Mutating a minibinder against a Nocardia DUF6968 protein

The target is a DUF6968 domain-containing protein from Nocardia, possibly a single domain of it.

Target sequence: MTSIDLNDYGEFGDPIATRELISGETGGPVVVDIGAPRPHPAGWVCPYRITGIGSEPITRGVPGVDSMQALQDAVLIVGDVLASTGHPVTFHGGEPGLRRLSDR

Starting binder: SIQVKAKDLIKGIEDAEGESVVFPAVSGEEIEIKVSKKQQKNLKLYSKKKMLEIYKKNFGVDENSEINLVDALKIVVYLIIMGEFLQ

Modelled complex:
Amino acid sequence: MTSIDLNDYGEFGDPIATRELISGETGGPVVVDIGAPRPHPAGWVCPYRITGIGSEPITRGVPGVDSMQALQDAVLIVGDVLASTGHPVTFHGGEPGLRRLSDR
Amino acid sequence: SIQVKAKDLIKGIEDAEGESVVFPAVSGEEIEIKVSKKQQKNLKLYSKKKMLEIYKKNFGVDENSEINLVDALKIVVYLIIMGEFLQ
Repeated sequence: MTSIDLNDYGEFGDPIATRELISGETGGPVVVDIGAPRPHPAGWVCPYRITGIGSEPITRGVPGVDSMQALQDAVLIVGDVLASTGHPVTFHGGEPGLRRLSDR
Repeated sequence: SIQVKAKDLIKGIEDAEGESVVFPAVSGEEIEIKVSKKQQKNLKLYSKKKMLEIYKKNFGVDENSEINLVDALKIVVYLIIMGEFLQ
């Protein structure tokens, strides 16, 4: 039996990429951080973190067959999360600028 | 790599109990994906029809497709995330 826990990626660490968005509800920041991809029993896991939408950060490990795929898919999943939360956000007065898994 | 039939993943999600989703790999090995109690509840909101629509649209996967374990995990992650917003 193989048991996989994608949330078991250790510490988030320093982000390797960040995008600051503006909440359409509050005018305050919504920050997207991408953590470093790291080895995991599933292959590789790239964590993401979104702060500023609720009282708690939204975070999750995204799997990939290698670090590139994990990173790419983490960014795409963030795109879907932002589109699905019902919380409007803007980037420099426009769209968040992230593609989504749903658009592939 | 470990391969999974999409239909077996769907059945694992439908039959899931507690804090895991369990399904067989093509090899016959059992795969367990840890989920929270809330995530499990949200996965139960999906019908088989809705899951197949997401598989096809977002992942290019049909019920009889074989996918690697990483893609199976990605599908579960995606369903968990989108399930938060079905309520």

The structures and binding effects described here, however plausible, are computed predictions rather than measurements.

What happens when the starting binder receives Glu30→Ala, Glu32→Pro and Asn58→Leu?

Prediction: The calculation has no real preference, so the start remains the current lead. Binder strand residues 30 and 32 lose their backbone hydrogen bonds to target Thr2; proline has no amide hydrogen to donate. On a helix, Leu58 adds contacts with target Leu101 and Arg104, so losses and gains may cancel.

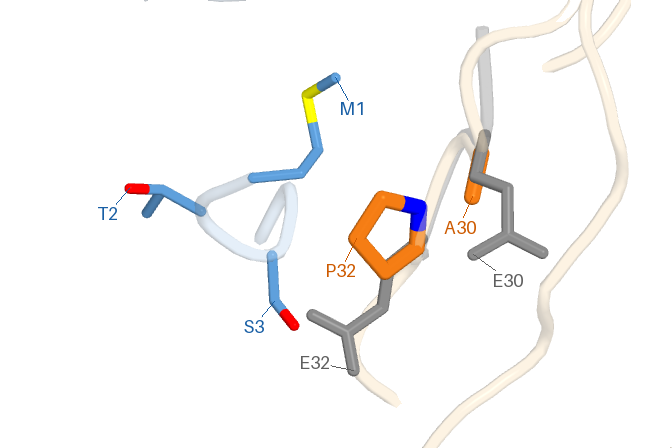
Glu32→Pro and Glu30→Ala beside target Met1, Thr2 and Ser3, with old side chains gray, new ones orange and target residues blue. The close-ups each come from a single predicted structure, whose polar contacts are dashed; the text goes by what most predictions agree on, which may be fewer bonds.

How does Tyr78→Asn, in the binder's last helix, fare?

Prediction: It is expected to hurt and is dropped. The tyrosine rests against target Asp80 and Leu101, which asparagine hardly reaches. The site seems to need a larger side chain.

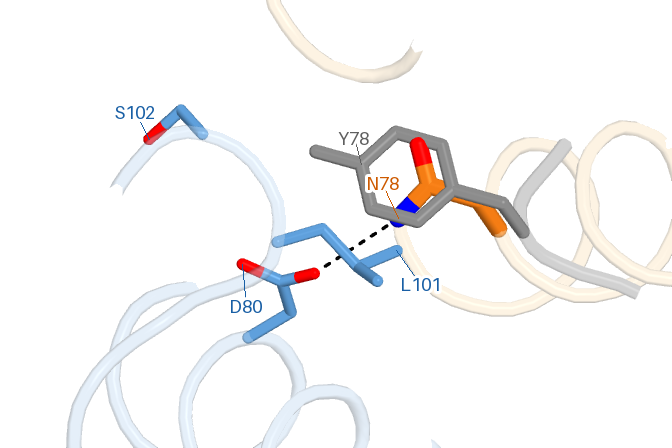
Tyr78→Asn with target Asp80, Leu101 and Ser102.

What about Lys74→Asn, one turn earlier?

Prediction: This is predicted to destabilize the complex greatly, and lysine stays. Lys74 forms a salt bridge with target Asp73 and a hydrogen bond with target Gln69. Short, neutral asparagine loses both and holds only target Pro63, suggesting that reach and positive charge matter.

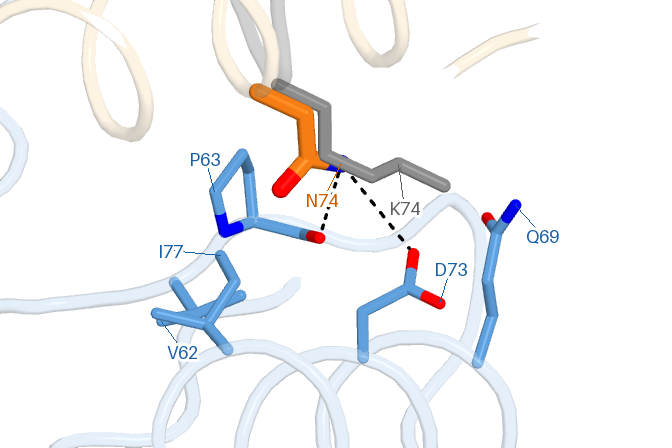
Lys74→Asn with target Pro63, Gln69 and Asp73.

What follows from Glu29→Gln, Glu30→Ala and Val70→Phe?

Prediction: The variant is strongly disfavored and set aside. Binder positions 29 and 30 keep their contacts. Val70 sits against target Pro63, Gly64 and Val65, whereas phenylalanine leaves Pro63 and extends to target Ala42 and Gly43. The ring may be too bulky for this loop surface, though it is not tested alone.

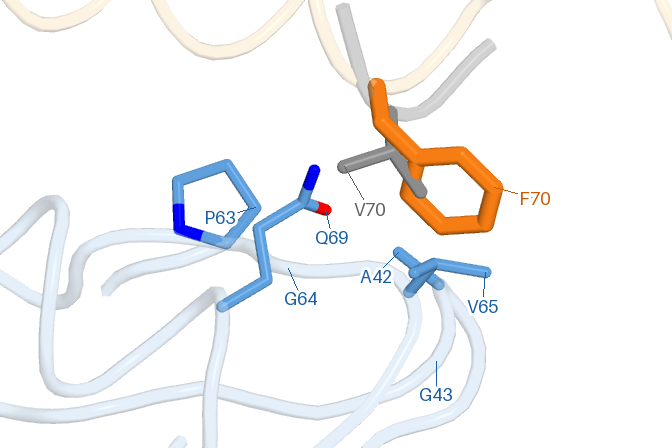
Val70→Phe with target Ala42, Gly43, Pro63, Gly64 and Val65.

How do Glu29→Leu, Glu30→Leu and Lys57→Asn compare with the current lead?

Prediction: The model finds binding about equally likely, and none is adopted. Binder Leu29 gives up a hydrogen bond to target Thr2, but Leu30 preserves the backbone pairing, which may matter more. Binder Lys57 had only a marginal contact with target Ser102 to lose.

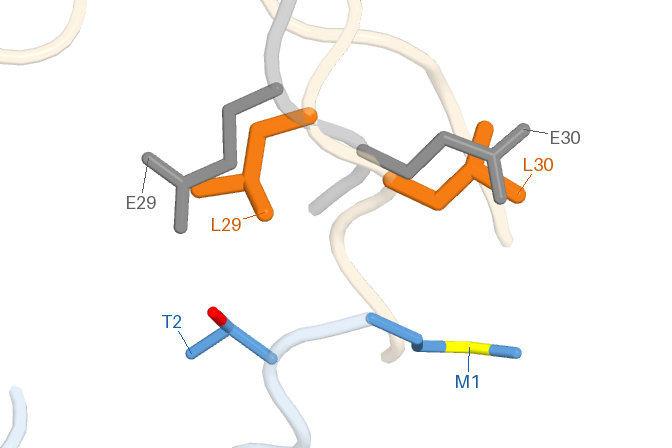
Glu30→Leu and Glu29→Leu with target Met1 and Thr2.

What is the effect of Glu29→Asp, Phe59→Met and Leu73→Arg?

Prediction: The calculation disfavors them, leaving the current lead in place. Binder Asp29 loses the bond to target Thr2, and Met59 lacks phenylalanine's contact with target Leu101. Binder Arg73 trades contact with target Leu6 for a hydrogen bond to the target's Ala42 backbone. Lost hydrophobic packing is a plausible cause.

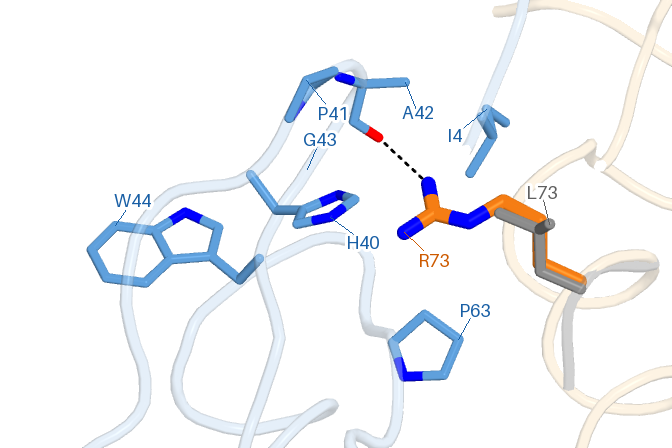
Leu73→Arg with target Ile4, Ala42 and Pro63.

Where do Ile31→Glu, Ile33→Tyr and Phe85→His lead?

Prediction: This variant is far less likely to bind, by the model, and is discarded. Binder Glu31 replaces packing against target Thr2 with a hydrogen bond, Tyr33 leans on target Ile4, and His85 adds hydrogen bonding to target Ser84. The new polar contacts may not repay the cost of shielding polar groups from water.

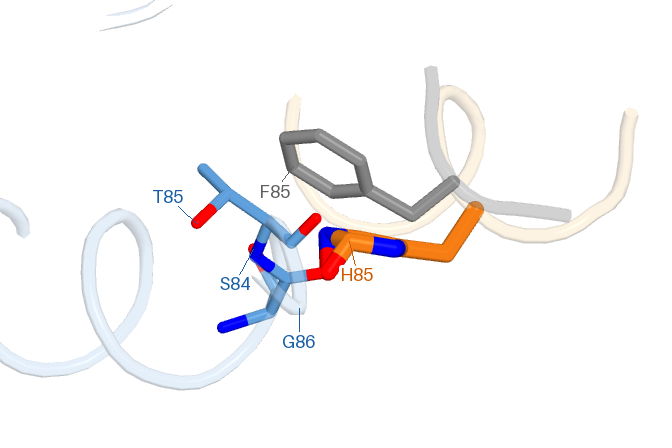
Phe85→His with target Ser84, Thr85 and Gly86.

What does Asn58→Leu do alone?

Prediction: It is predicted to stabilize the complex and gives the new current lead. Asparagine lies against target Ser102, while leucine only brushes target Leu101 and Arg104, so the contacts do not explain the gain well. The result suggests that the strand mutations in the first variant offset a benefit.

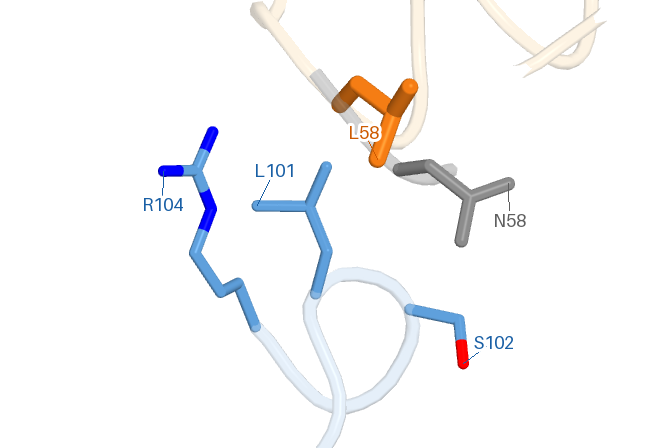
Asn58→Leu with target Leu101, Ser102 and Arg104.

With Leu58 in place, what comes of Lys5→Gln, Val35→Ile and Ile80→Val?

Prediction: The set is expected to help, and all three join the current lead. Binder Gln5, like the lysine, makes no lasting target contact. Binder Ile35 and Val80 newly meet target Leu6, as does Ile33, and binder Lys34 extends the backbone pairing to that residue. A snugger hydrophobic fit around Leu6 may be responsible, though no mutation can be singled out.

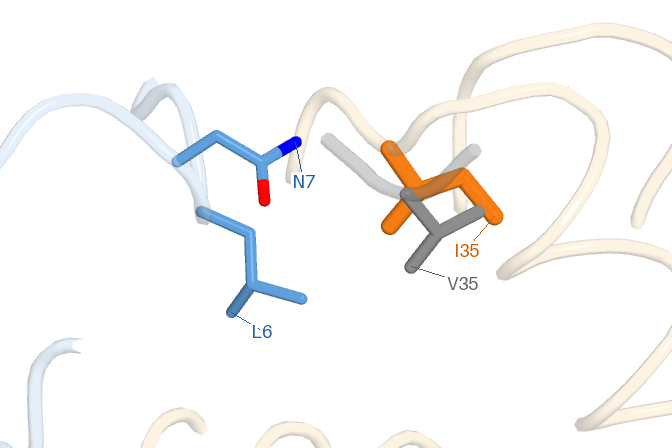
Val35→Ile with target Leu6 and Asn7.

Do Glu32→Val, Met51→Gly and Asp71→Met change the picture?

Prediction: Computed stability stays about level, and they are not retained. Binder Val32 loses a hydrogen bond to target Ser3 but keeps the packing and the backbone pairing with target Thr2 and Ile4. Binder positions 51 and 71 have no steady hold on the target before or after.

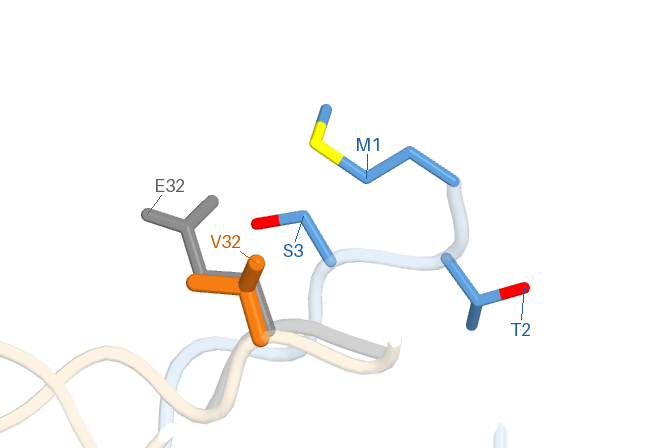
Glu32→Val with target Met1, Thr2 and Ser3.

What does the model make of Ser47→Ala, in a binder loop?

Prediction: Binding becomes less likely, so serine stays. Neither residue keeps contact with the target, and direct contacts offer no explanation. Packing around target Leu6 and Leu101 loosens, perhaps because the serine helps shape the binder.

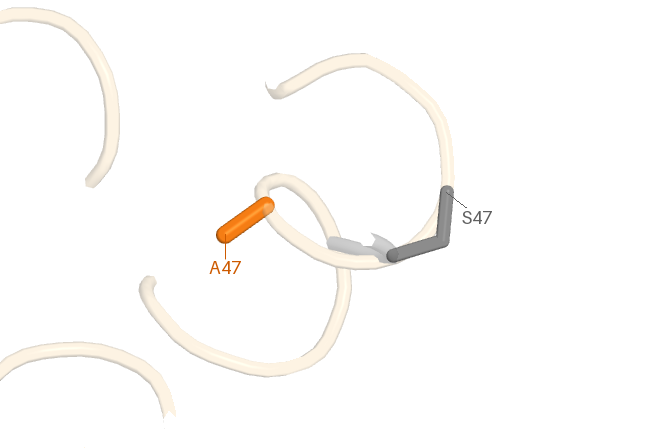
Ser47→Ala, with the old binder laid onto the new pose and no target residue close enough to draw.

How does Glu32→Val behave by itself?

Prediction: It is expected to make little difference and is not adopted. Valine, well suited to strands, again keeps everything except the hydrogen bond to target Ser3, which therefore looks dispensable.

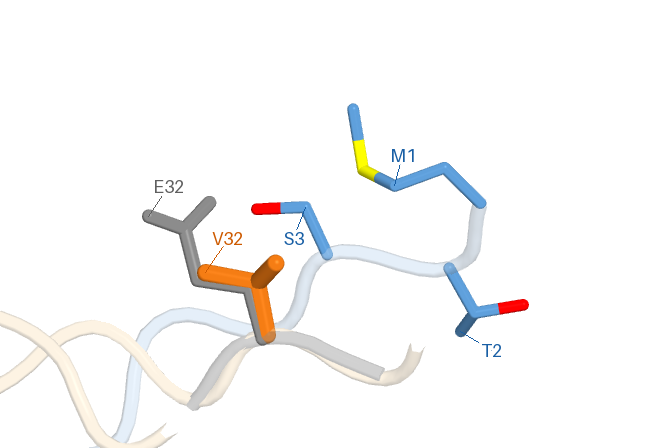
Glu32→Val alone, with target Met1, Thr2 and Ser3.

What if Glu30→Thr, Glu32→Val and Tyr46→Glu come together?

Prediction: The combination is expected to hurt badly and is rejected. Both binder strand positions keep their backbone pairing, and loop position 46 has no stable target contact either way. Binder Ile35 loses target Leu6 and binder Leu58 loses target Leu101, hinting at an indirect effect.

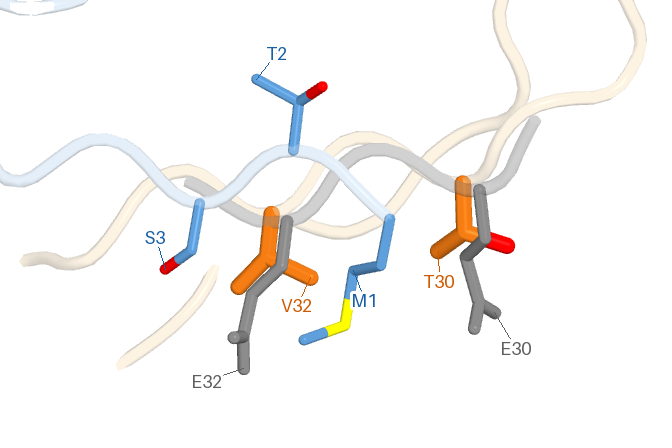
Glu32→Val and Glu30→Thr with target Met1, Thr2 and Ser3.

And Glu30→Thr by itself?

Prediction: The calculation is indifferent, and the current lead stands. Threonine preserves the contact with target Met1 and the backbone bond to target Thr2. Since Glu32→Val is also neutral alone, the preceding loss probably comes from Tyr46→Glu, possibly through the binder's fold, or from the combination.

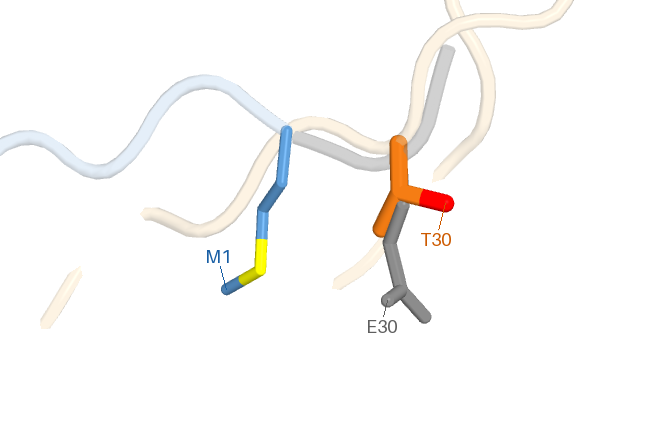
Glu30→Thr with target Met1.

What results from Glu29→Leu, Ile33→Gln and Leu58→Gln?

Prediction: The calculation favors this variant, which becomes the current lead. Binder Gln58 gives up the contact leucine now has with target Leu101 but hydrogen bonds to the target's Ser102 backbone, and binder Tyr78 gains a bond to target Asp80. Meanwhile binder Leu29 loses its bonds to target Thr2, and Gln33 only grazes target Ile4 and Leu6. The new polar contacts may outweigh these losses, but the credit cannot be divided.

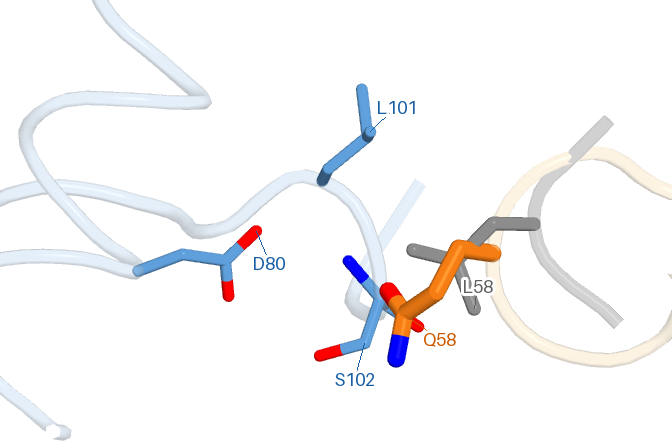
Leu58→Gln with target Asp80, Leu101 and Ser102.

How does this lead respond to Glu32→Ser?

Prediction: The mutation is predicted to destabilize the complex and is left behind. Serine keeps the backbone pairing but loses both packing and hydrogen bonding with target Ser3. Valine lost only the bond and was tolerated in an earlier lead, so side-chain bulk or strand preference may be what counts.

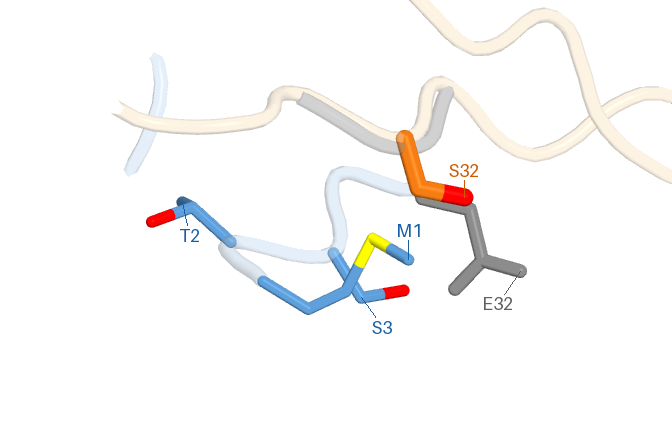
Glu32→Ser with target Met1, Thr2 and Ser3.

What do Gln58→Asn, Val70→Ile and Leu73→Pro bring?

Prediction: By the model, binding is much less likely, so none is kept. No reliable bound arrangement emerges, leaving the new contacts unknown. Proline is a natural suspect, since it replaces a leucine touching target Ile4 and could disrupt the binder's main contact helix.

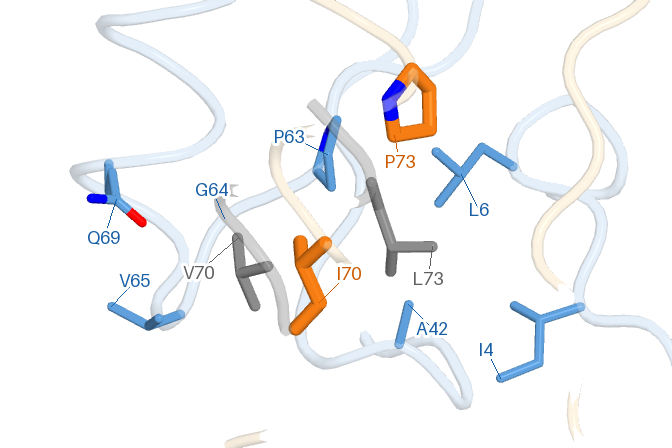
Val70→Ile and Leu73→Pro with target Ile4, Leu6, Pro63, Gly64 and Val65.

What is the outcome of Phe59→Ile, Asn68→Gln and Tyr78→Glu?

Prediction: They are predicted to destabilize the complex severely and are dropped. The model cannot place this binder with confidence. Both aromatic rings that met target Leu101 are gone, and glutamate could repel target Asp80. Binder Asn68 only skimmed target Val65, making it a less likely cause.

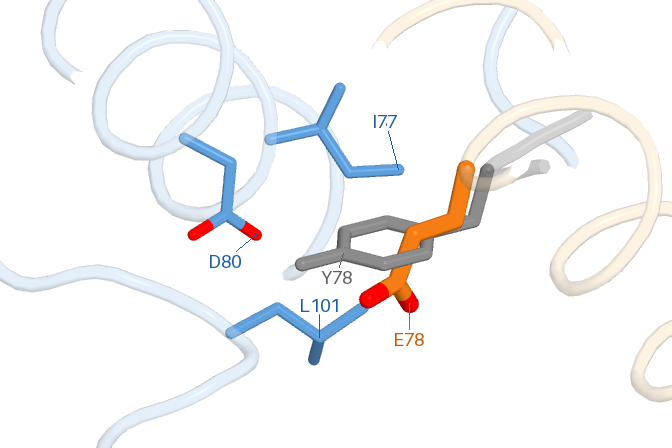
Tyr78→Glu with target Ile77, Asp80 and Leu101.

The best design overall carries Lys5→Gln, Glu29→Leu, Ile33→Gln, Val35→Ile, Asn58→Gln and Ile80→Val. The calculation strongly favors it over the start and is confident of its interface.

Final binder: SIQVQAKDLIKGIEDAEGESVVFPAVSGLEIEQKISKKQQKNLKLYSKKKMLEIYKKQFGVDENSEINLVDALKIVVYLVIMGEFLQ

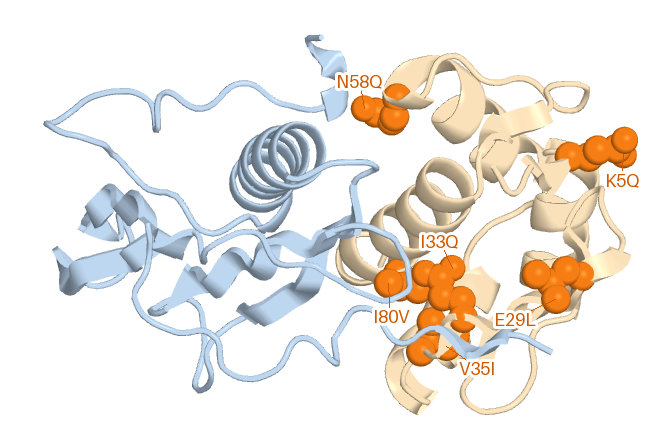
The final complex, with the target pale blue, the binder pale orange and side chains that differ from the start as orange spheres.

For this target, the predictions favor a binder strand whose residues 30, 32 and 34 pair through their backbones with target Thr2 and Ile4. Position 30 accepts several side chains, while 32 does better with glutamate or valine than with serine.

They also favor a largely hydrophobic binder helix: compact Val70 against target residues 63 to 65, Leu73 and Val77 against target Ile4 and Leu6, and Ile81, Met82 and Phe85 against target Arg60, Val81 and Ser84. The clearest single requirements are a long, positive Lys74 for target Asp73 and a large Tyr78 for target Asp80 and Leu101. Nearby, binder Phe59 covers target Leu101, and both leucine and glutamine at 58 appear in favored designs.

The predictions argue against shortening Lys74 or Tyr78. Less certainly, because the mutations came in groups, they disfavor a bulky ring at 70, proline in the contact helix, and polar replacements at 31, 73 or 85. Binder Ser47, and probably Tyr46, are best kept even though neither has a steady contact with the target.